# A minibinder against a Micromonospora PqqD family protein

The target is a PqqD family protein from Micromonospora.

Target sequence: MTRRVDVTSAVPSVRLDARLRRVGGELIVAGPDHEKAHGREPLTLSYTAEVIFRGIDGSRSLDRISDLVAADFEIPAEEIVDDVVELIDELVHAGVVEYLS

Starting binder: SLLNRPASAFSTEAERELFEVWRAGAEPYVAAVRAGDPELAERLKRQARFYVDLEADRLAKRYPERRAEIYALDRELLAEVD

Backbone model:
């Protein structure tokens, strides 16, 4: 089965019109204003969510982001890959991130 | 210290689940400190912090009505290791 590799080979990128600000040490991310007018809410990122978010550079697949983060914390990548996918999908739905393809 | 509190001191399933993840990381961390192994202790602390935040994110999705309480406990637990 190659499903994990196919799903996690996508390359996310932070949209140029995403809105990012730091409030009280927390990173808050939101899509463009028209997305907000349609009921999308800003996301406040936990420390771990921000670590993952900083791995998004427009050239790394979901697998590579997972490997990078896991290596930094000296933990197995397989323990976090599903969480990486889920966070990035949330960011896509919020209008912050897009997949390049 | 939060390490000495029983899990039953927390009123919700989500809070108890988060505390258990924290305790699972905190106990080996304390053992490494007592053994005088600061390199291991630092690694274990970084890992525990990462896993606690990850679990808080999972629990907030599973129990959306408890989101505020989950993240409040998350912040309290992370402050304990500092």
């Amino acid at each position: 089965m190659t499903r994990r590799v196919d799903v996690t080979s996508a390359v996310p990128s932070v949209r140029l019109d995403a809105r990012l600000r730091r409030v009280g040490g927390e990173l808050i991310v939101a899509g463009p204003d028209h997305e907000k007018a349609h009921g999308r809410e800003p996301l406040t990122l936990s420390y771990t969510a921000e670590v993952i978010f900083r791995g998004i550079d427009g050239s790394r697949s979901l697998d590579r982001i997972s490997d990078l983060v896991a290596a930094d914390f000296e933990i197995p990548a397989e323990e976090i890959v599903d969480d990486v996918v889920e966070l990035i999908d949330e960011l896509v739905h919020a209008g912050v991130v897009e997949y390049l393809s | 210290s939060l390490l000495n509190r029983p899990a039953s001191a927390f009123s919700t399933e989500a809070e108890r689940e988060l505390f258990e993840v924290w305790r699972a990381g905190a106990e080996p961390y304390v053992a490494a400190v007592r053994a005088g192994d600061p390199e291991l202790a630092e690694r274990l602390k970084r890992q525990a912090r990462f896993y606690v935040d990850l679990e808080a994110d999972r629990l907030a999705k599973r129990y959306p009505e408890r989101r505020a309480e989950i993240y409040a406990l998350d912040r309290e637990l992370l402050a304990e290791v500092d």

All structures and binding outcomes here are computational predictions, and none has been measured.

## Along the binder's helix 2

In the first trial, Arg43Ser + Leu54His was predicted to diminish binding sharply, leaving no reliable pose. Binder Arg43 had formed a salt bridge with target Glu74, while Leu54 had rested against target Thr48 and Asp83. Serine is short and uncharged, and histidine is more polar than leucine, so either could have been responsible.

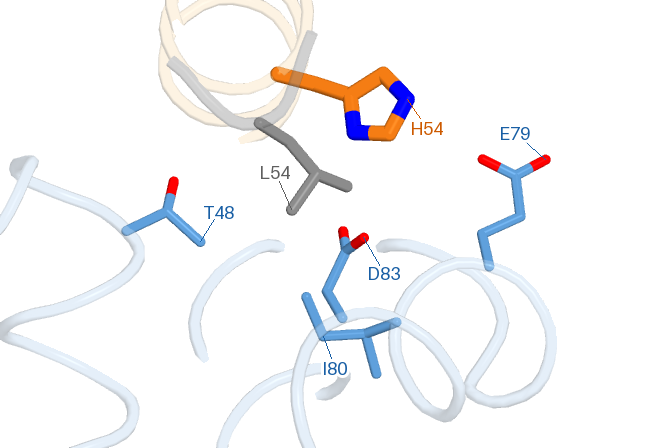
Leu54His near target Thr48, Glu79, Ile80 and Asp83, with the old side chain gray, the new one orange and target residues blue. In every panel, a dashed line is a polar contact in that particular model; a bond that most other predictions lack is treated as absent in the text.

With Arg43His + Arg46Leu, predicted affinity fell steeply, and the binder's placement became uncertain. Binder Arg46 had paired with target Asp72, hydrogen-bonded to its backbone and leaned on Phe73. Removing both arginines probably left this acidic patch without positive partners.

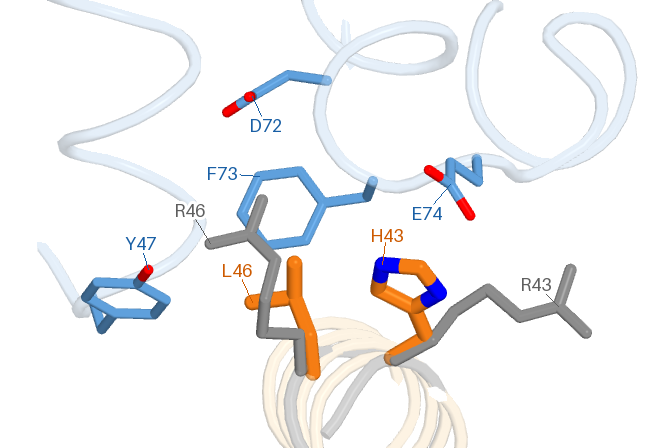
Arg43His + Arg46Leu, overlaid on the earlier pose, near target Asp72, Phe73 and Glu74.

Gln47Asn + Arg49Leu was also predicted to bind far more weakly, with no dependable pose. Binder Gln47 had hydrogen-bonded to the backbone of target Phe73 and Glu74 and touched Ile75, while Arg49 lay against target Tyr47. Asparagine keeps the amide but may be too short to reach that backbone.

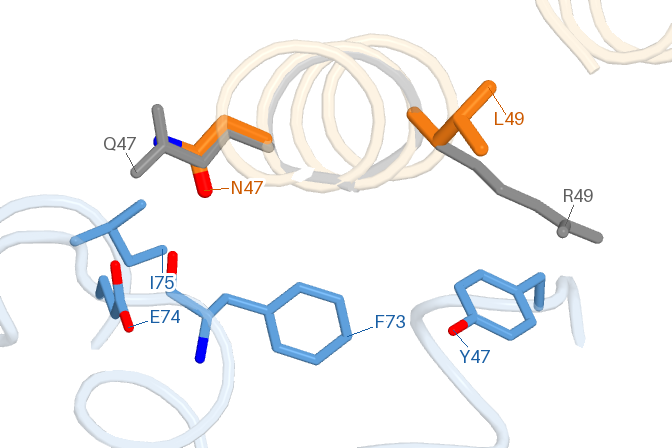
Gln47Asn + Arg49Leu, overlaid on the earlier pose, near target Tyr47, Phe73, Glu74 and Ile75.

The modelled interface deteriorated badly with Asp53Asn + Leu54Ala, and no convincing complex emerged. Binder Asp53 had sat against target Tyr47 and hydrogen-bonded to its backbone. A charged carboxylate may accept that bond better than an amide, although alanine also gave up most of the bulk of Leu54.

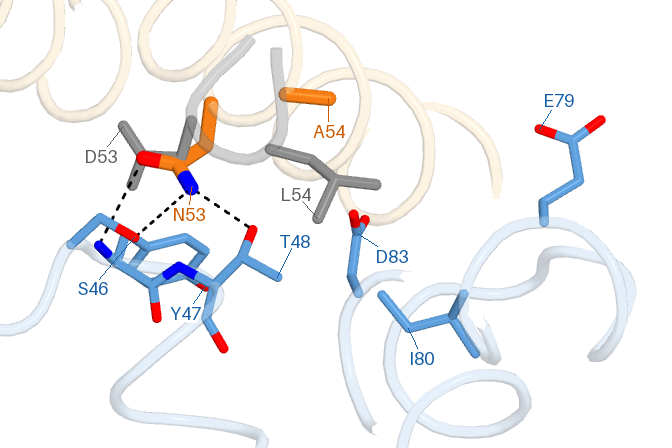
Asp53Asn + Leu54Ala near target Tyr47, Thr48 and Asp83.

Asp53Thr + Leu54Tyr likewise gave much lower predicted affinity and an unresolved pose. Threonine may not reach the backbone of target Tyr47, and tyrosine may crowd the space by target Thr48 and Asp83.

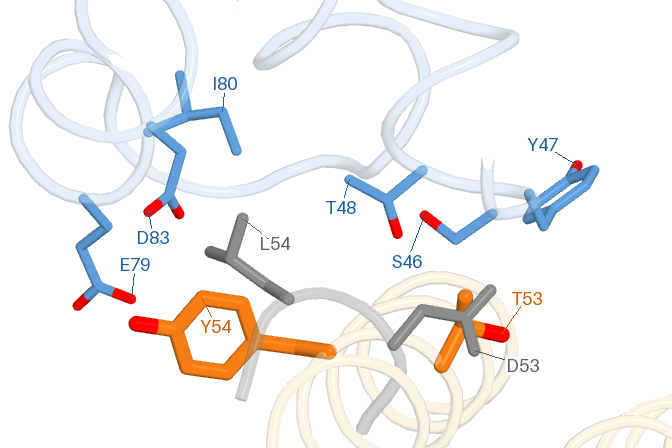
Asp53Thr + Leu54Tyr near target Tyr47, Thr48 and Asp83.

Next, Arg46Gln + Gln47Met was predicted to diminish binding greatly, and the binder could not be placed reliably. Glutamine lacks the charge for target Asp72, and methionine cannot replace an amide's hydrogen bonds to the backbone of target Phe73 and Glu74.

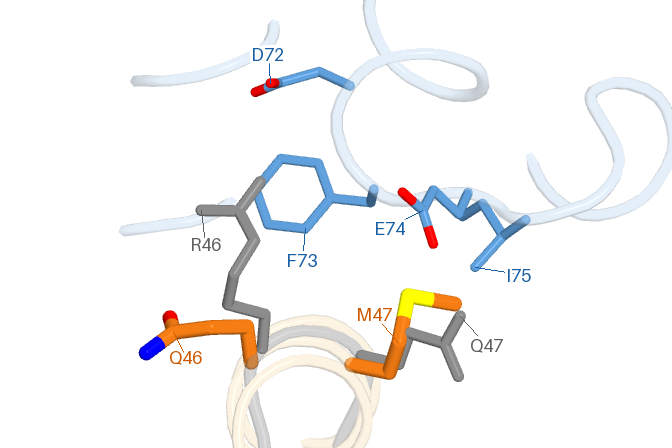
Arg46Gln + Gln47Met, overlaid on the earlier pose, near target Asp72, Phe73, Glu74 and Ile75.

## Phe50 and the C-terminal part of helix 2

Predicted affinity dropped sharply with Phe50Lys + Lys61Val, which yielded no trustworthy pose. Binder Phe50 had nestled among target Thr48, Val69, Phe73, Ile75 and Ile80, a largely nonpolar pocket where a charge is probably costly. Valine also removed the charge that had paired Lys61 with target Glu86 and Glu90.

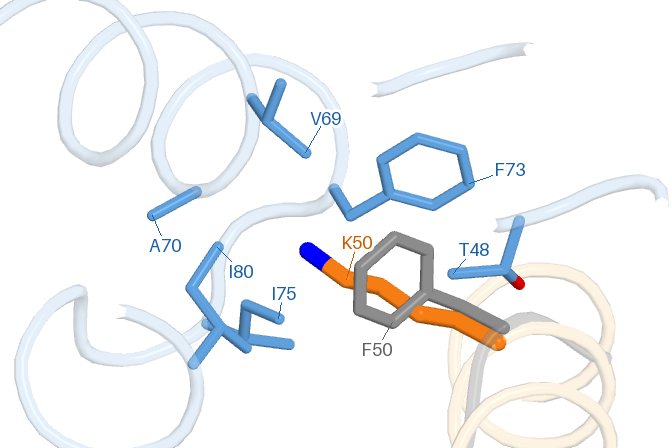
Phe50Lys, overlaid on the earlier pose, among target Thr48, Val69, Phe73, Ile75 and Ile80.

Asp53Thr + Asp57Glu was predicted to bind much more weakly, again without a settled pose. Binder Asp57 had hydrogen-bonded to target Ser46. The longer glutamate may have overshot it, but the loss of Asp53 could equally explain the result. The starting binder remained the working design.

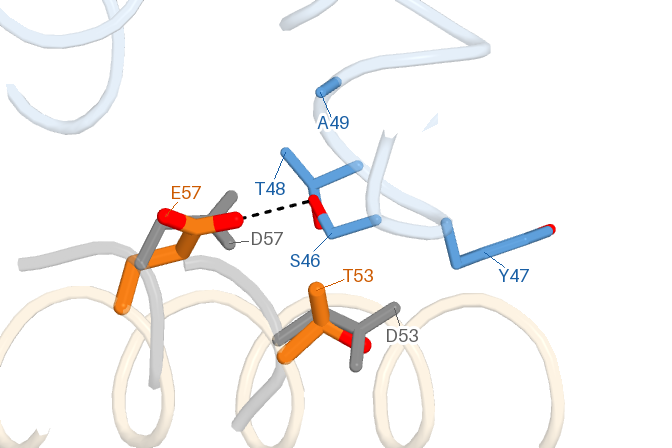
Asp53Thr + Asp57Glu near target Ser46, Tyr47 and Thr48.

With Val30Glu + Lys61Arg, predicted affinity rose, and the pair entered the working design. Binder position 30, in helix 1, had no persistent target contact before or after. Arg61 lay against target Glu86 and Glu90, retaining a salt bridge only to Glu90, while binder Arg49 left target Tyr47. These shifts do not clearly explain the gain.

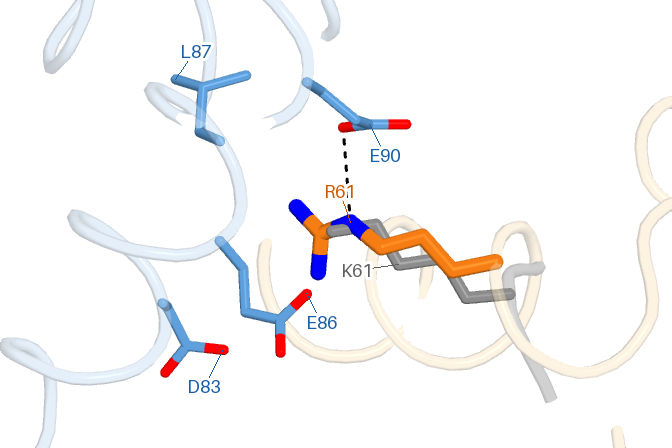
Lys61Arg near target Asp83, Glu86 and Glu90.

Tyr51Leu + Asp57Asn was predicted to boost binding further and was carried forward. Binder Leu51 still touched target Ile75, though the tyrosine's hydrogen bond to target Glu79 was gone. Asn57 kept the bond to target Ser46 while shedding a negative charge, which may suit this acidic target. Elsewhere, binder Asp53 gained packing against target Tyr47 and Arg58 a bond to the target Glu79 backbone, while Arg43 and Phe50 eased away from target Glu74 and Ile80, respectively.

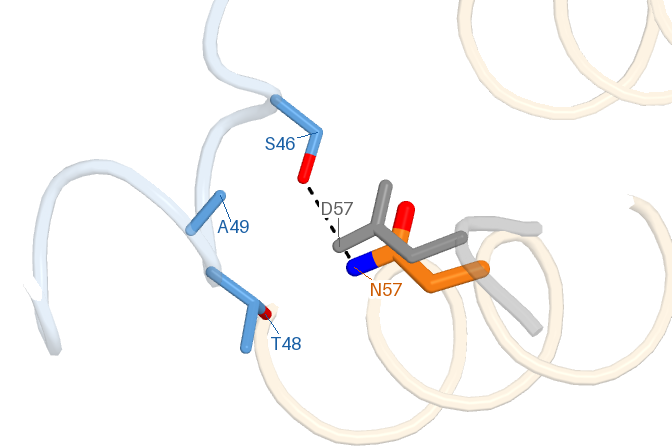
Asp57Asn near target Ser46, Thr48 and Ala49.

Leu51Tyr + Arg61Lys left predicted affinity essentially unchanged and was not kept. Binder Tyr51 recovered its bond to target Glu79, whereas Lys61 lacked the salt bridge that Arg61 had by then formed with target Asp83. These effects may have cancelled. Alternatively, the earlier gains owed more to binder Glu30 and Asn57, which this variant retained.

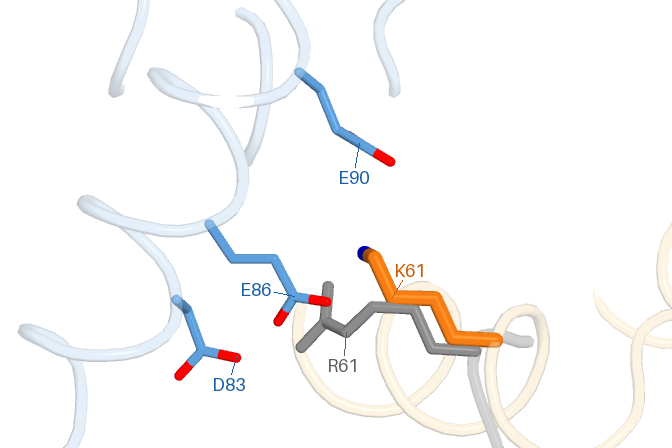
Arg61Lys near target Asp83, Glu86 and Glu90.

## In and around the middle of helix 2

Predicted affinity was lower with Gln47His + Leu51Phe. Binder His47 only grazed target Phe73, without glutamine's backbone hydrogen bonds, while Phe51 maintained contact with target Ile75. Since position 51 had already accommodated an aromatic ring, histidine was the likelier cause.

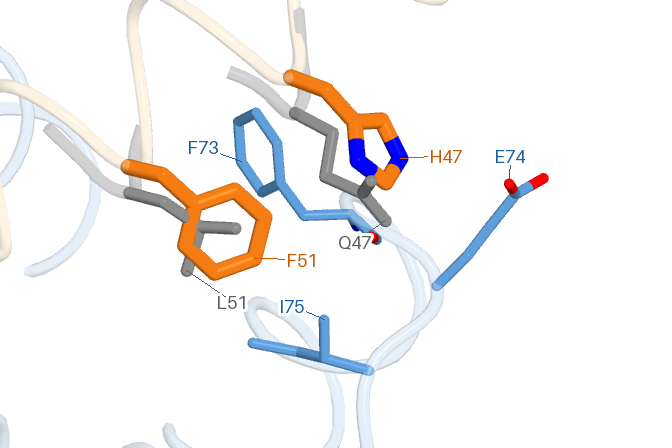
Gln47His + Leu51Phe near target Phe73, Glu74 and Ile75.

The modelled interface deteriorated severely with Phe50Val + Leu54Ala. Binder Val50 reached only target Phe73, and Ala54 scarcely brushed target Glu79 and Asp83. Binder Arg46 and Asp53 also lost hydrogen bonds. Despite some new peripheral contacts, the smaller side chains apparently left the core underfilled.

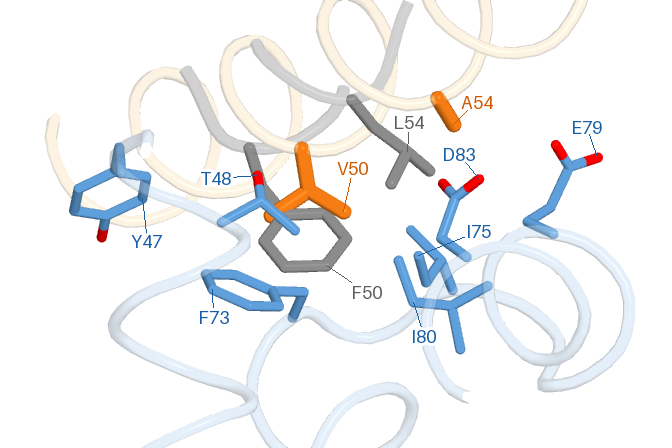
Phe50Val + Leu54Ala near target Thr48, Phe73, Glu79 and Asp83.

Gln47Asn + Phe50Asn was predicted to bind far more weakly, and no credible pose remained. It shortened the amide that reached the backbone of target Phe73 and Glu74 and put a small polar group in the nonpolar pocket, both plausible liabilities.

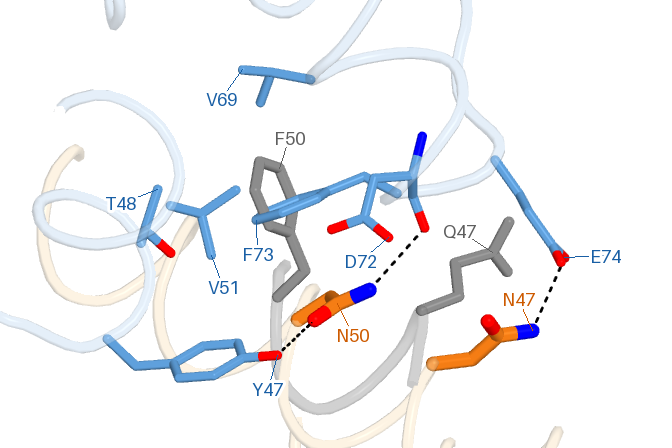
Gln47Asn + Phe50Asn near target Val51, Val69, Phe73 and Glu74.

With Ala48Leu + Val52Ala, the modelled interface improved, and this became the working design. Neither binder position touched the target consistently, before or after. However, binder Arg43 and Phe50 regained their packing against target Glu74 and Ile80, respectively, and Leu78 in binder helix 3 met target Tyr47. The effect was presumably indirect, perhaps through the way the binder's helices settled together.

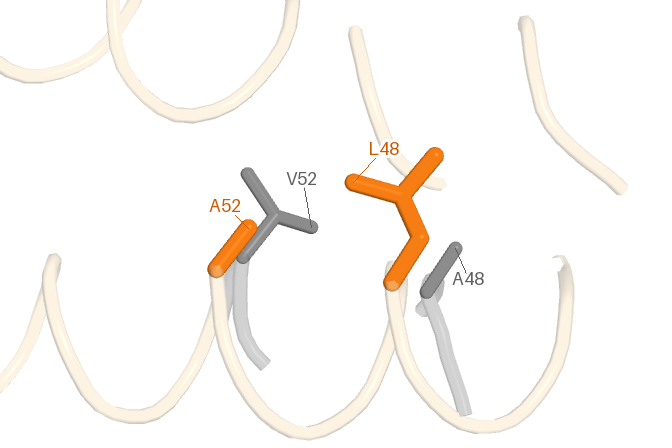
Ala48Leu + Val52Ala, with no target residue close enough to be drawn.

Predicted affinity fell drastically with Phe50His + Asp53His, leaving the pose undetermined. Binder Asp53 had by then hydrogen-bonded to target Ser46 and Thr48 and to the backbone of Tyr47 and Thr48, a network that histidine could hardly reproduce. At position 50, a smaller, more polar ring probably suited the pocket poorly.

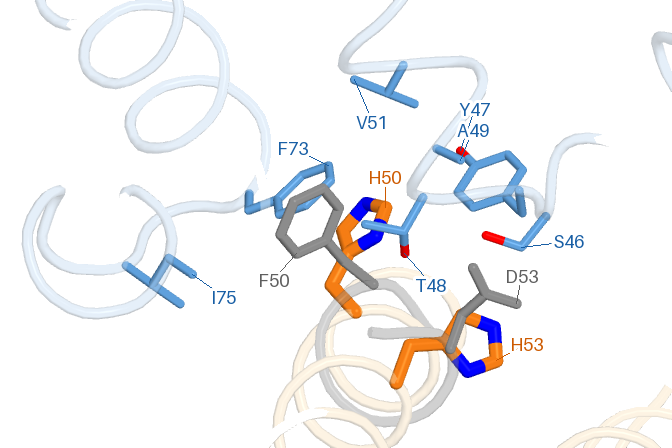
Phe50His + Asp53His near target Ser46, Tyr47, Thr48 and Phe73.

Gln47Ile + Asn57His was predicted to diminish binding greatly. Binder Ile47 lay against target Phe73 and Glu74 but could not hydrogen-bond through its side chain, and neighbouring Arg46 lost its bond to the target Asp72 backbone. His57 still bonded to target Ser46, which points to position 47 without isolating it.

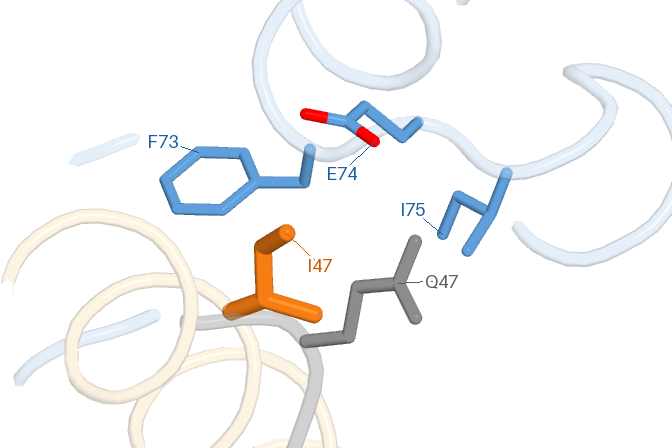
Gln47Ile near target Phe73, Glu74 and Ile75.

## What the target wants from a binder

The best design carried Val30Glu + Ala48Leu + Tyr51Leu + Val52Ala + Asp57Asn + Lys61Arg. It was predicted to bind much more tightly than the starting binder, with a confidently modelled interface.

Final binder: SLLNRPASAFSTEAERELFEVWRAGAEPYEAAVRAGDPELAERLKRQLRFLADLEANRLARRYPERRAEIYALDRELLAEVD

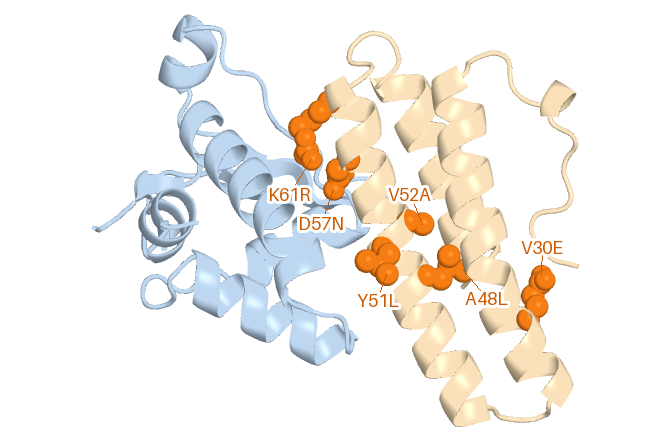
The final complex, with the target pale blue, the binder pale orange and side chains that differ from the start as orange spheres.

Because substitutions came in pairs, individual preferences are inferences. The predictions favor a core on binder helix 2, with a large nonpolar ring, Phe50, filling the pocket of target Thr48, Val51, Val69, Phe73, Ile75 and Ile80, and a medium-sized aliphatic residue, Leu54, beside it. They also favor two polar anchors on the binder: Gln47 for the backbone of target Phe73 and Glu74, and Asp53 for target Ser46 through Thr48.

Around this core, the models favor positive charge facing the target's acids: binder Arg43 with Glu74, Arg46 with Asp72, Arg58 and Arg61 with Asp83, and Arg75 with Glu26. Binder position 57 appears to suit a small neutral partner for target Ser46. Position 51 accepts leucine or tyrosine against target Ile75, and positions outside the contact surface are also worth varying.

The predictions argue against shrinking binder positions 50 and 54, making them more polar, replacing Gln47 or Asp53 even with close relatives, or removing the charge of Arg43 or Arg46.